# Side-chain swaps in a minibinder against a Rhodococcus DUF2757 family protein

An asparagine at the end of a short helix marks the binding site on this target, a DUF2757 family protein from Rhodococcus. Two aspartates follow it in a loop, and a largely hydrophobic strand lies nearby. All structures and binding outcomes here are computational estimates, and none has been measured.

Target sequence: MSDNSYKLCHRCATAITNDDYSAFDFDNAEKAKEKAIDFVEKAGLIVIDVDETELRGSCDACGEDFDGPGHTAEPQ

Starting binder, 75 residues: MSEEAKEVHRLAQEERKKSMMKVEEELAKKGLEFTEEIKKEVKKELVKEMEKYIKKNYPNRPDAYKVLDFIIKQN

The binder's first helix runs along target Leu45 to Ile48 and reaches Thr17 and the asparagine, Asn18. Its third helix lies against the target's helix and Val50. Each mutant is compared with the parent, meaning the best design up to that point.

1. What does p.Gln74Asn do at the end of the binder's third helix? It brings a large predicted gain and becomes the parent. Glutamine rests against target Thr14 and Asn18, while asparagine keeps the Thr14 contact and hydrogen-bonds to Asn18 through its own backbone. Being one methylene shorter, it may let the helix end settle closer.

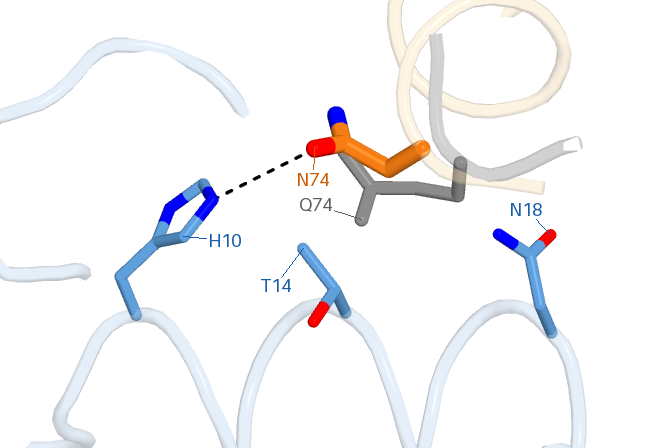
The p.Gln74Asn swap, with the old side chain gray, the new one orange and target His10, Thr14 and Asn18 blue. The close-ups each come from a single predicted structure, whose polar contacts are dashed; a bond that most other predictions lack is treated as absent in the text.

2. How does p.Lys43Arg fare in the second helix? It is predicted to be tolerated, with no real change, so the parent keeps lysine. Lysine only grazes target Asn18 and Asp20. Arginine meets Asp20 and hydrogen-bonds to the Asp19 backbone, but these contacts bring no evident benefit here.

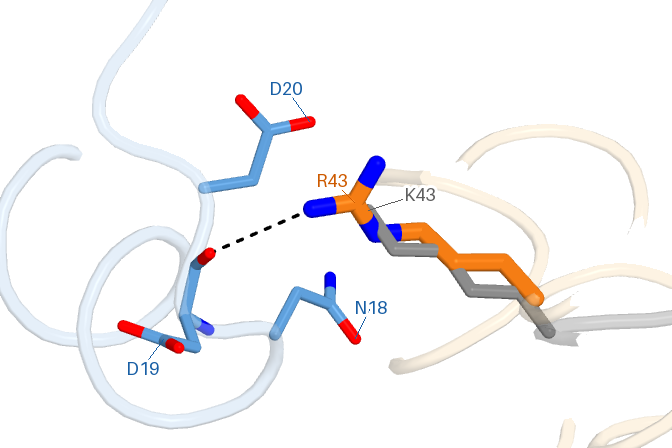
The p.Lys43Arg swap beside target Asn18, Asp19 and Asp20.

3. What follows from p.Met1His at the binder's N-terminus? The mutant is far less likely to bind, by the model. Methionine lies against target Ile48 and Asp49. The histidine version cannot be placed reliably on the target, so its contacts offer no explanation.

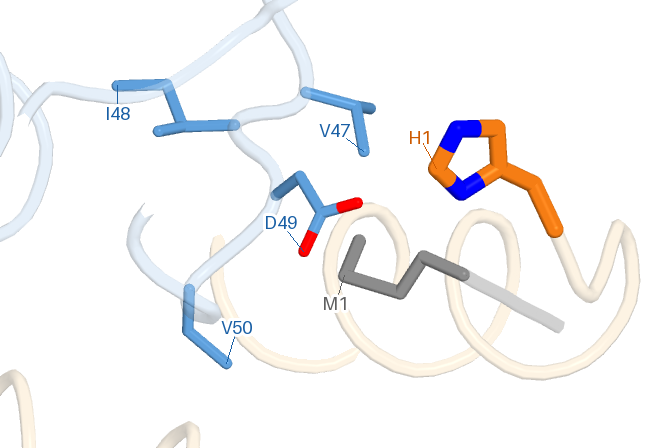
The p.Met1His mutant laid onto the parent's pose, near target Val47 to Val50.

4. How does the first helix take p.Lys6His? The modelled interface deteriorates sharply. Both side chains touch target Val47, but only lysine forms a salt bridge with Glu74. Histidine is shorter and mostly uncharged at neutral pH, which probably makes it a poor partner for that carboxylate.

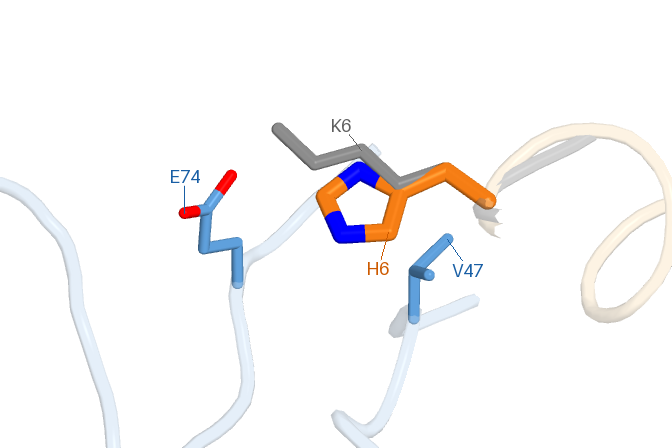
The p.Lys6His swap with target Val47 and Glu74.

5. What happens one turn along, with p.His9Leu? This swap is predicted to be very damaging. Histidine hydrogen-bonds to target Thr17 while its ring lies against Val47 and Ile48. Leucine cannot supply that bond, a plausible cause, although the mutant has no trustworthy bound arrangement to inspect.

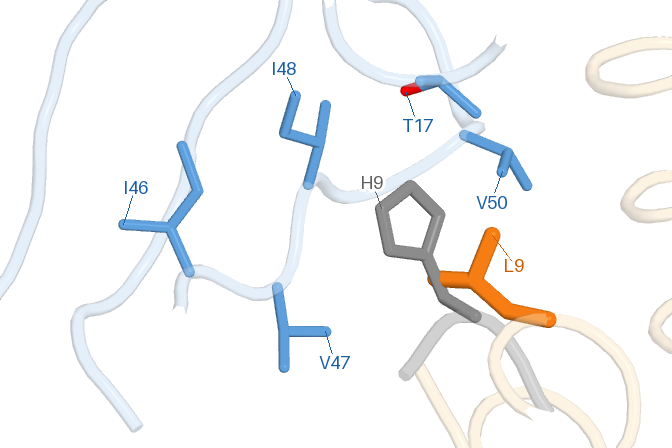
The p.His9Leu swap near target Thr17, Val47 and Ile48.

6. What is the effect of p.Ala12Tyr, also in the first helix? The mutant is predicted to bind more tightly and becomes the parent. Alanine makes no consistent target contact, whereas tyrosine leans on target Thr17 and hydrogen-bonds to Asn18. Binder Lys43 also gains a bond to the Asn18 backbone. A ring with a polar tip seems well matched to this helix end.

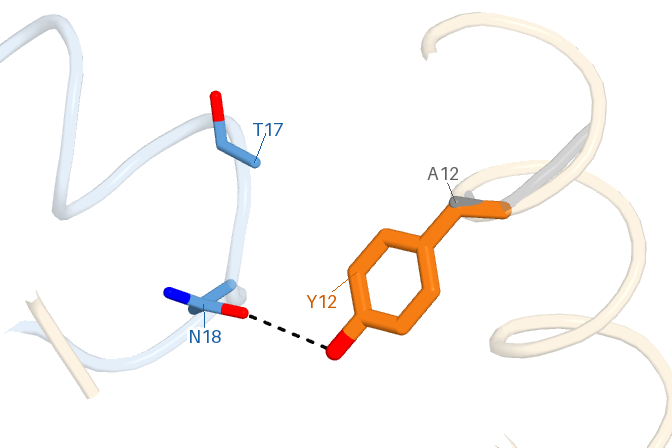
The p.Ala12Tyr swap beside target Thr17 and Asn18.

7. How does p.Phe70Leu affect the third helix's fit? The result is a large predicted loss. Phenylalanine spans target Ala13, Thr14, Thr17, Val50 and His71. Leucine picks up Ile48 but gives up Thr17 and His71, suggesting it is too small for the space. Elsewhere, binder Glu14, Lys43 and Val67 lose their respective contacts with target Leu45, Asn18 and Val50.

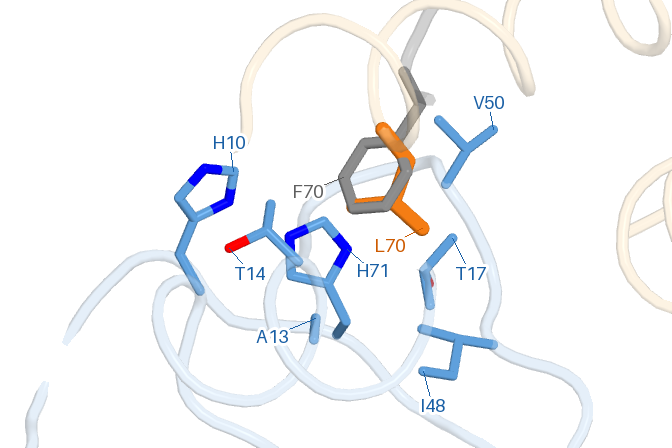
The p.Phe70Leu swap among target Ala13, Thr14, Thr17, Ile48, Val50 and His71.

8. What comes of p.Arg10Ala in the first helix? The mutant is predicted to bind more weakly. Arginine lies along target Leu45 and Gln76, which alanine scarcely reaches. No salt bridge is involved, so arginine's contribution probably comes from its length and surface.

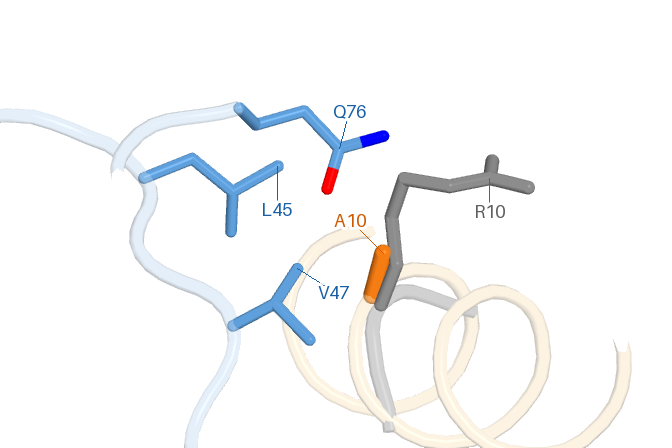
The p.Arg10Ala swap with target Leu45, Val47 and Gln76.

9. Does p.Asn74Ser make a difference? Predicted binding stays about level, and asparagine is retained. Both residues touch target Thr14, so a small polar side chain appears sufficient. Meanwhile, binder Tyr12 gains packing against target Asn18, and binder Lys43 loses its bond to that residue's backbone.

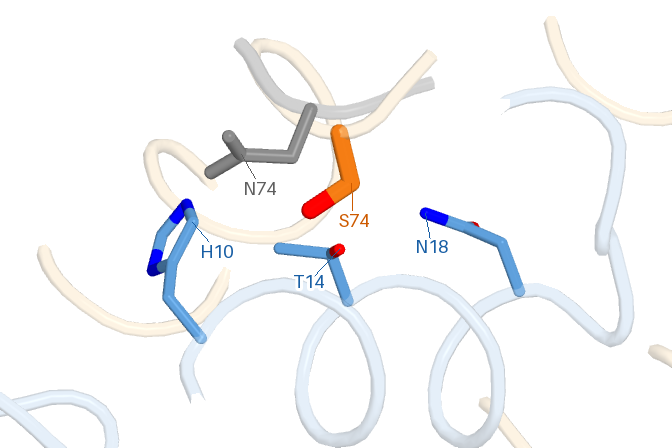
The p.Asn74Ser swap near target His10, Thr14 and Asn18.

10. What about p.Ile71Asn in the third helix? By the model, binding becomes much less likely, and no dependable complex emerges. Isoleucine bonds to target Asn18 through its backbone, which asparagine could also do, so that contact does not explain the result. The hydrophobic side chain may help hold the binder's helices in place.

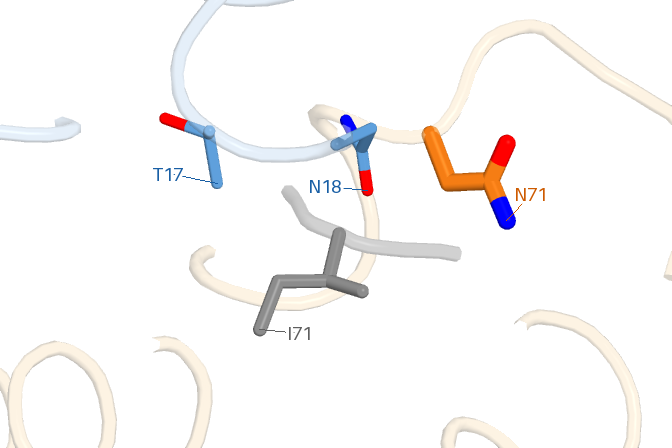
The p.Ile71Asn swap beside target Thr17 and Asn18.

11. How does p.Lys43Arg fare now that the parent carries Tyr12? It is predicted to be advantageous and is carried forward. Arginine keeps lysine's bond to the target Asn18 backbone, adds packing there and forms a salt bridge with Asp20. These apparently outweigh a new close approach of binder Glu36 to the like-charged Asp20. Only Tyr12 distinguishes this mutant from the second, so a swap's value can depend on its surroundings.

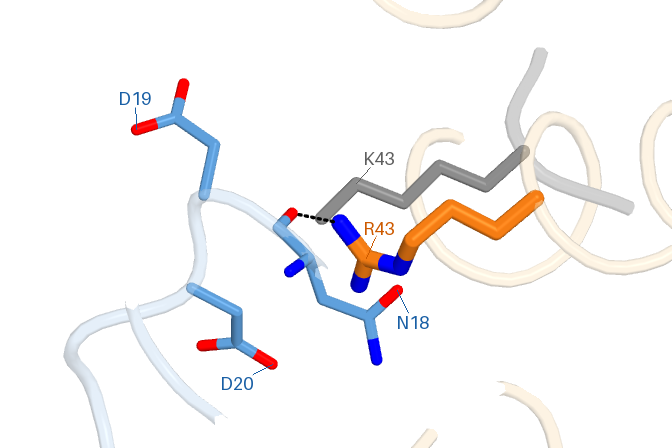
The p.Lys43Arg swap with target Asn18, Asp19 and Asp20.

12. What does p.Met1Asn change? The modelled interface holds about steady, and methionine stays. Asparagine keeps the contact with target Asp49 and loses Ile48, while binder His9 gains a bond to the Ile48 backbone. Lost methionine packing therefore seems insufficient to explain the earlier histidine result.

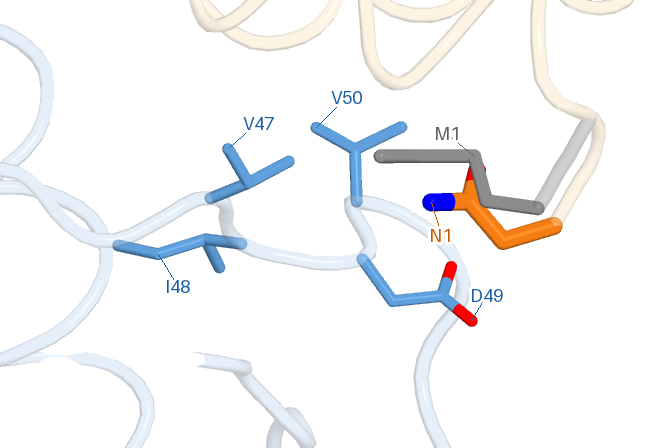
The p.Met1Asn swap near target Val47 to Val50.

13. Where does p.Arg43Leu leave the design? It is predicted to bind far more weakly. Arginine's hydrogen bond and packing at target Asn18 disappear along with the Asp20 salt bridge, and leucine finds no lasting contact. Binder Glu36 no longer crowds Asp20, but any relief seems too small to compensate.

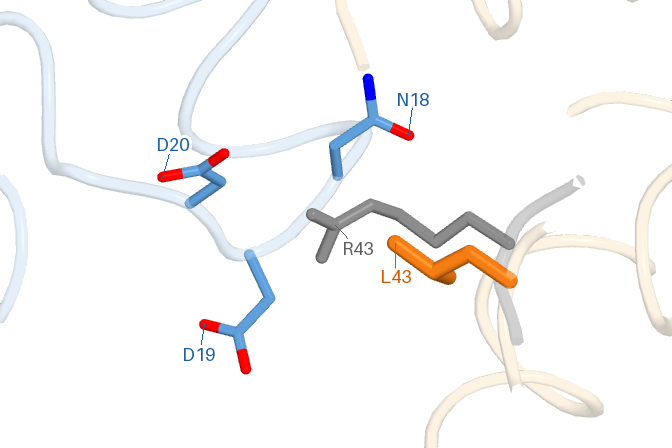
The p.Arg43Leu swap beside target Asn18, Asp19 and Asp20.

14. How does a small amide, p.His9Asn, perform in the first helix? It produces a steep predicted loss. Asparagine touches target Val47 and bonds to the Ile48 backbone, but lacks histidine's Thr17 bond and Ile48 packing. Binder Lys6 also loses packing against target Glu74. Polarity alone appears inadequate here.

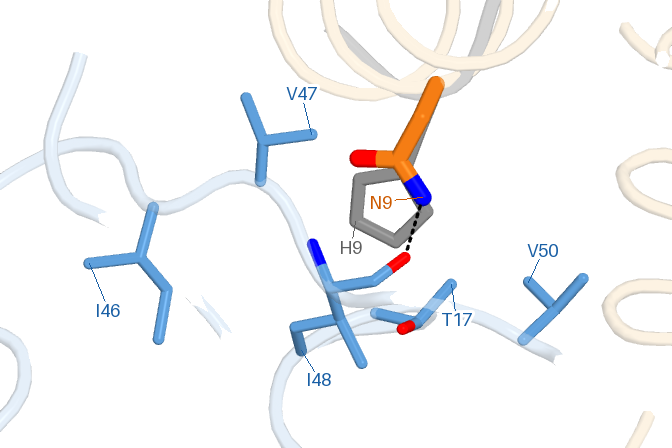
The p.His9Asn swap with target Thr17, Val47 and Ile48.

15. And the longer amide, p.His9Gln? It is predicted to be strongly damaging. Glutamine covers target Val47 and Ile48 and bonds to the Ile48 backbone, yet misses Thr17. Other contacts shift, including loss of binder Arg43's bond to target Asn18. None of the three replacements shows the Thr17 bond, suggesting that histidine's value lies in linking the target's helix and strand.

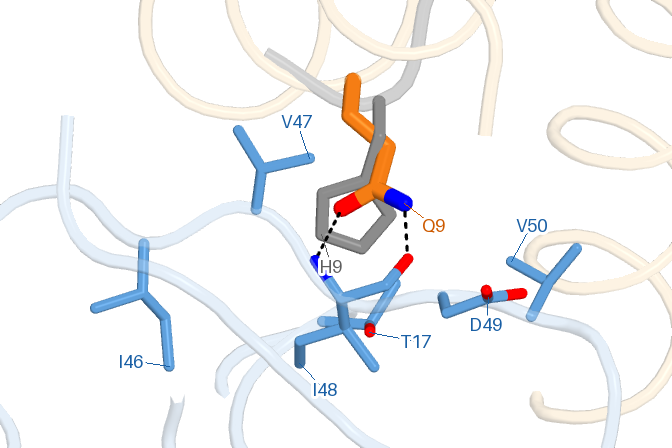
The p.His9Gln swap near target Thr17 and Ile46 to Val50.

16. What results from p.Lys6Arg? It is predicted to be tolerated, with no clear gain, so lysine remains. Arginine preserves the contact with target Val47 and the salt bridge to Glu74, and binder Met1 now also touches Val47. Set beside the histidine mutant, this points to a need for positive charge on a long side chain.

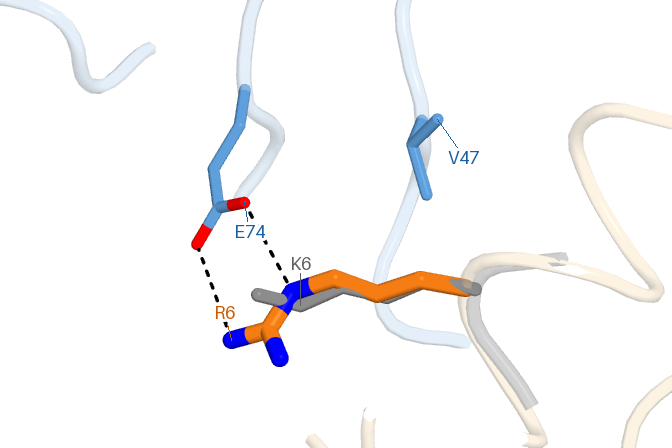
The p.Lys6Arg swap beside target Val47 and Glu74.

17. What happens when p.Asn74Gln restores the starting residue? The modelled interface deteriorates. Asparagine's contact with target Thr14 and its backbone bond to Asn18 go, and glutamine merely brushes Asn18 and Asp20. Binder Tyr12 and Arg43 add contacts, while Lys6 loses some packing. The result agrees with a preference for shorter side chains here.

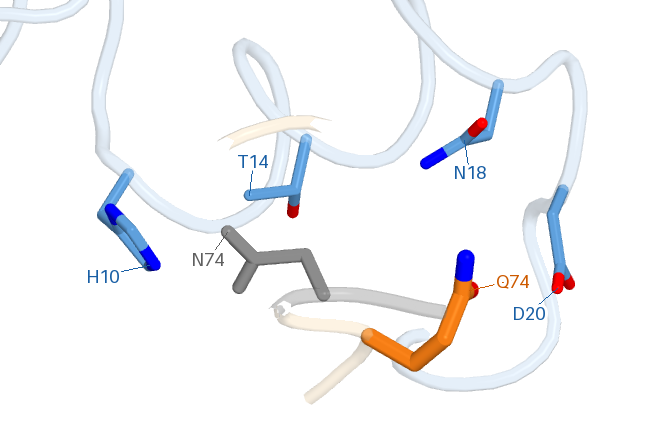
The p.Asn74Gln swap with target His10, Thr14, Asn18 and Asp20.

18. How does the first helix respond to p.Gln13Met? The mutant is far less likely to bind, by the model. Methionine keeps the contact with target Leu45 and adds Ile16, whose backbone also gains a bond from binder Arg16. However, it cannot replace glutamine's hydrogen bond to the target Ile46 backbone, which may leave a polar group on the strand without a partner.

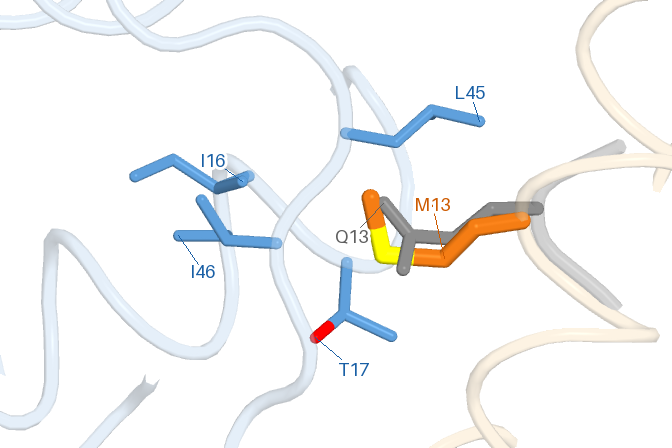
The p.Gln13Met swap among target Ile16, Thr17, Leu45 and Ile46.

The best design in the series is p.Ala12Tyr/p.Lys43Arg/p.Gln74Asn. It shows a large predicted gain over the start, and its interface is modelled with confidence.

Final sequence: MSEEAKEVHRLYQEERKKSMMKVEEELAKKGLEFTEEIKKEVRKELVKEMEKYIKKNYPNRPDAYKVLDFIIKNN

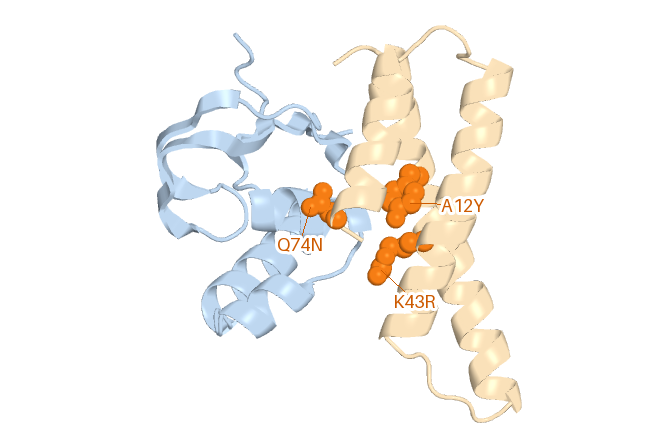
The whole final complex, with the target pale blue, the binder pale orange and the side chains of p.Ala12Tyr/p.Lys43Arg/p.Gln74Asn as orange spheres.

The predictions favor a binder that surrounds target Thr17 and Asn18 with hydrogen-bond partners. On the binder, that means tyrosine at 12, arginine at 43 to reach target Asp20 when Tyr12 is present, and a short polar residue, asparagine or serine, at 74. Binder Arg16 also bonds in this region, and Lys66 pairs with target Asp51, though neither is varied here.

Toward the target's strand, the predictions favor binder His9 and the broad ring of Phe70, both of which also reach target Thr17, and Gln13 for its bond to the strand's backbone. They also prefer lysine or arginine at 6, opposite target Glu74, the long arginine at 10 and isoleucine at 71. Position 1 accepts methionine or asparagine. The swaps to avoid are histidine at 1 or 6, smaller side chains at 10 or 70, asparagine at 71, glutamine at 74, amides at 9, and hydrophobic replacements for the hydrogen-bonding residues at 9, 13 and 43.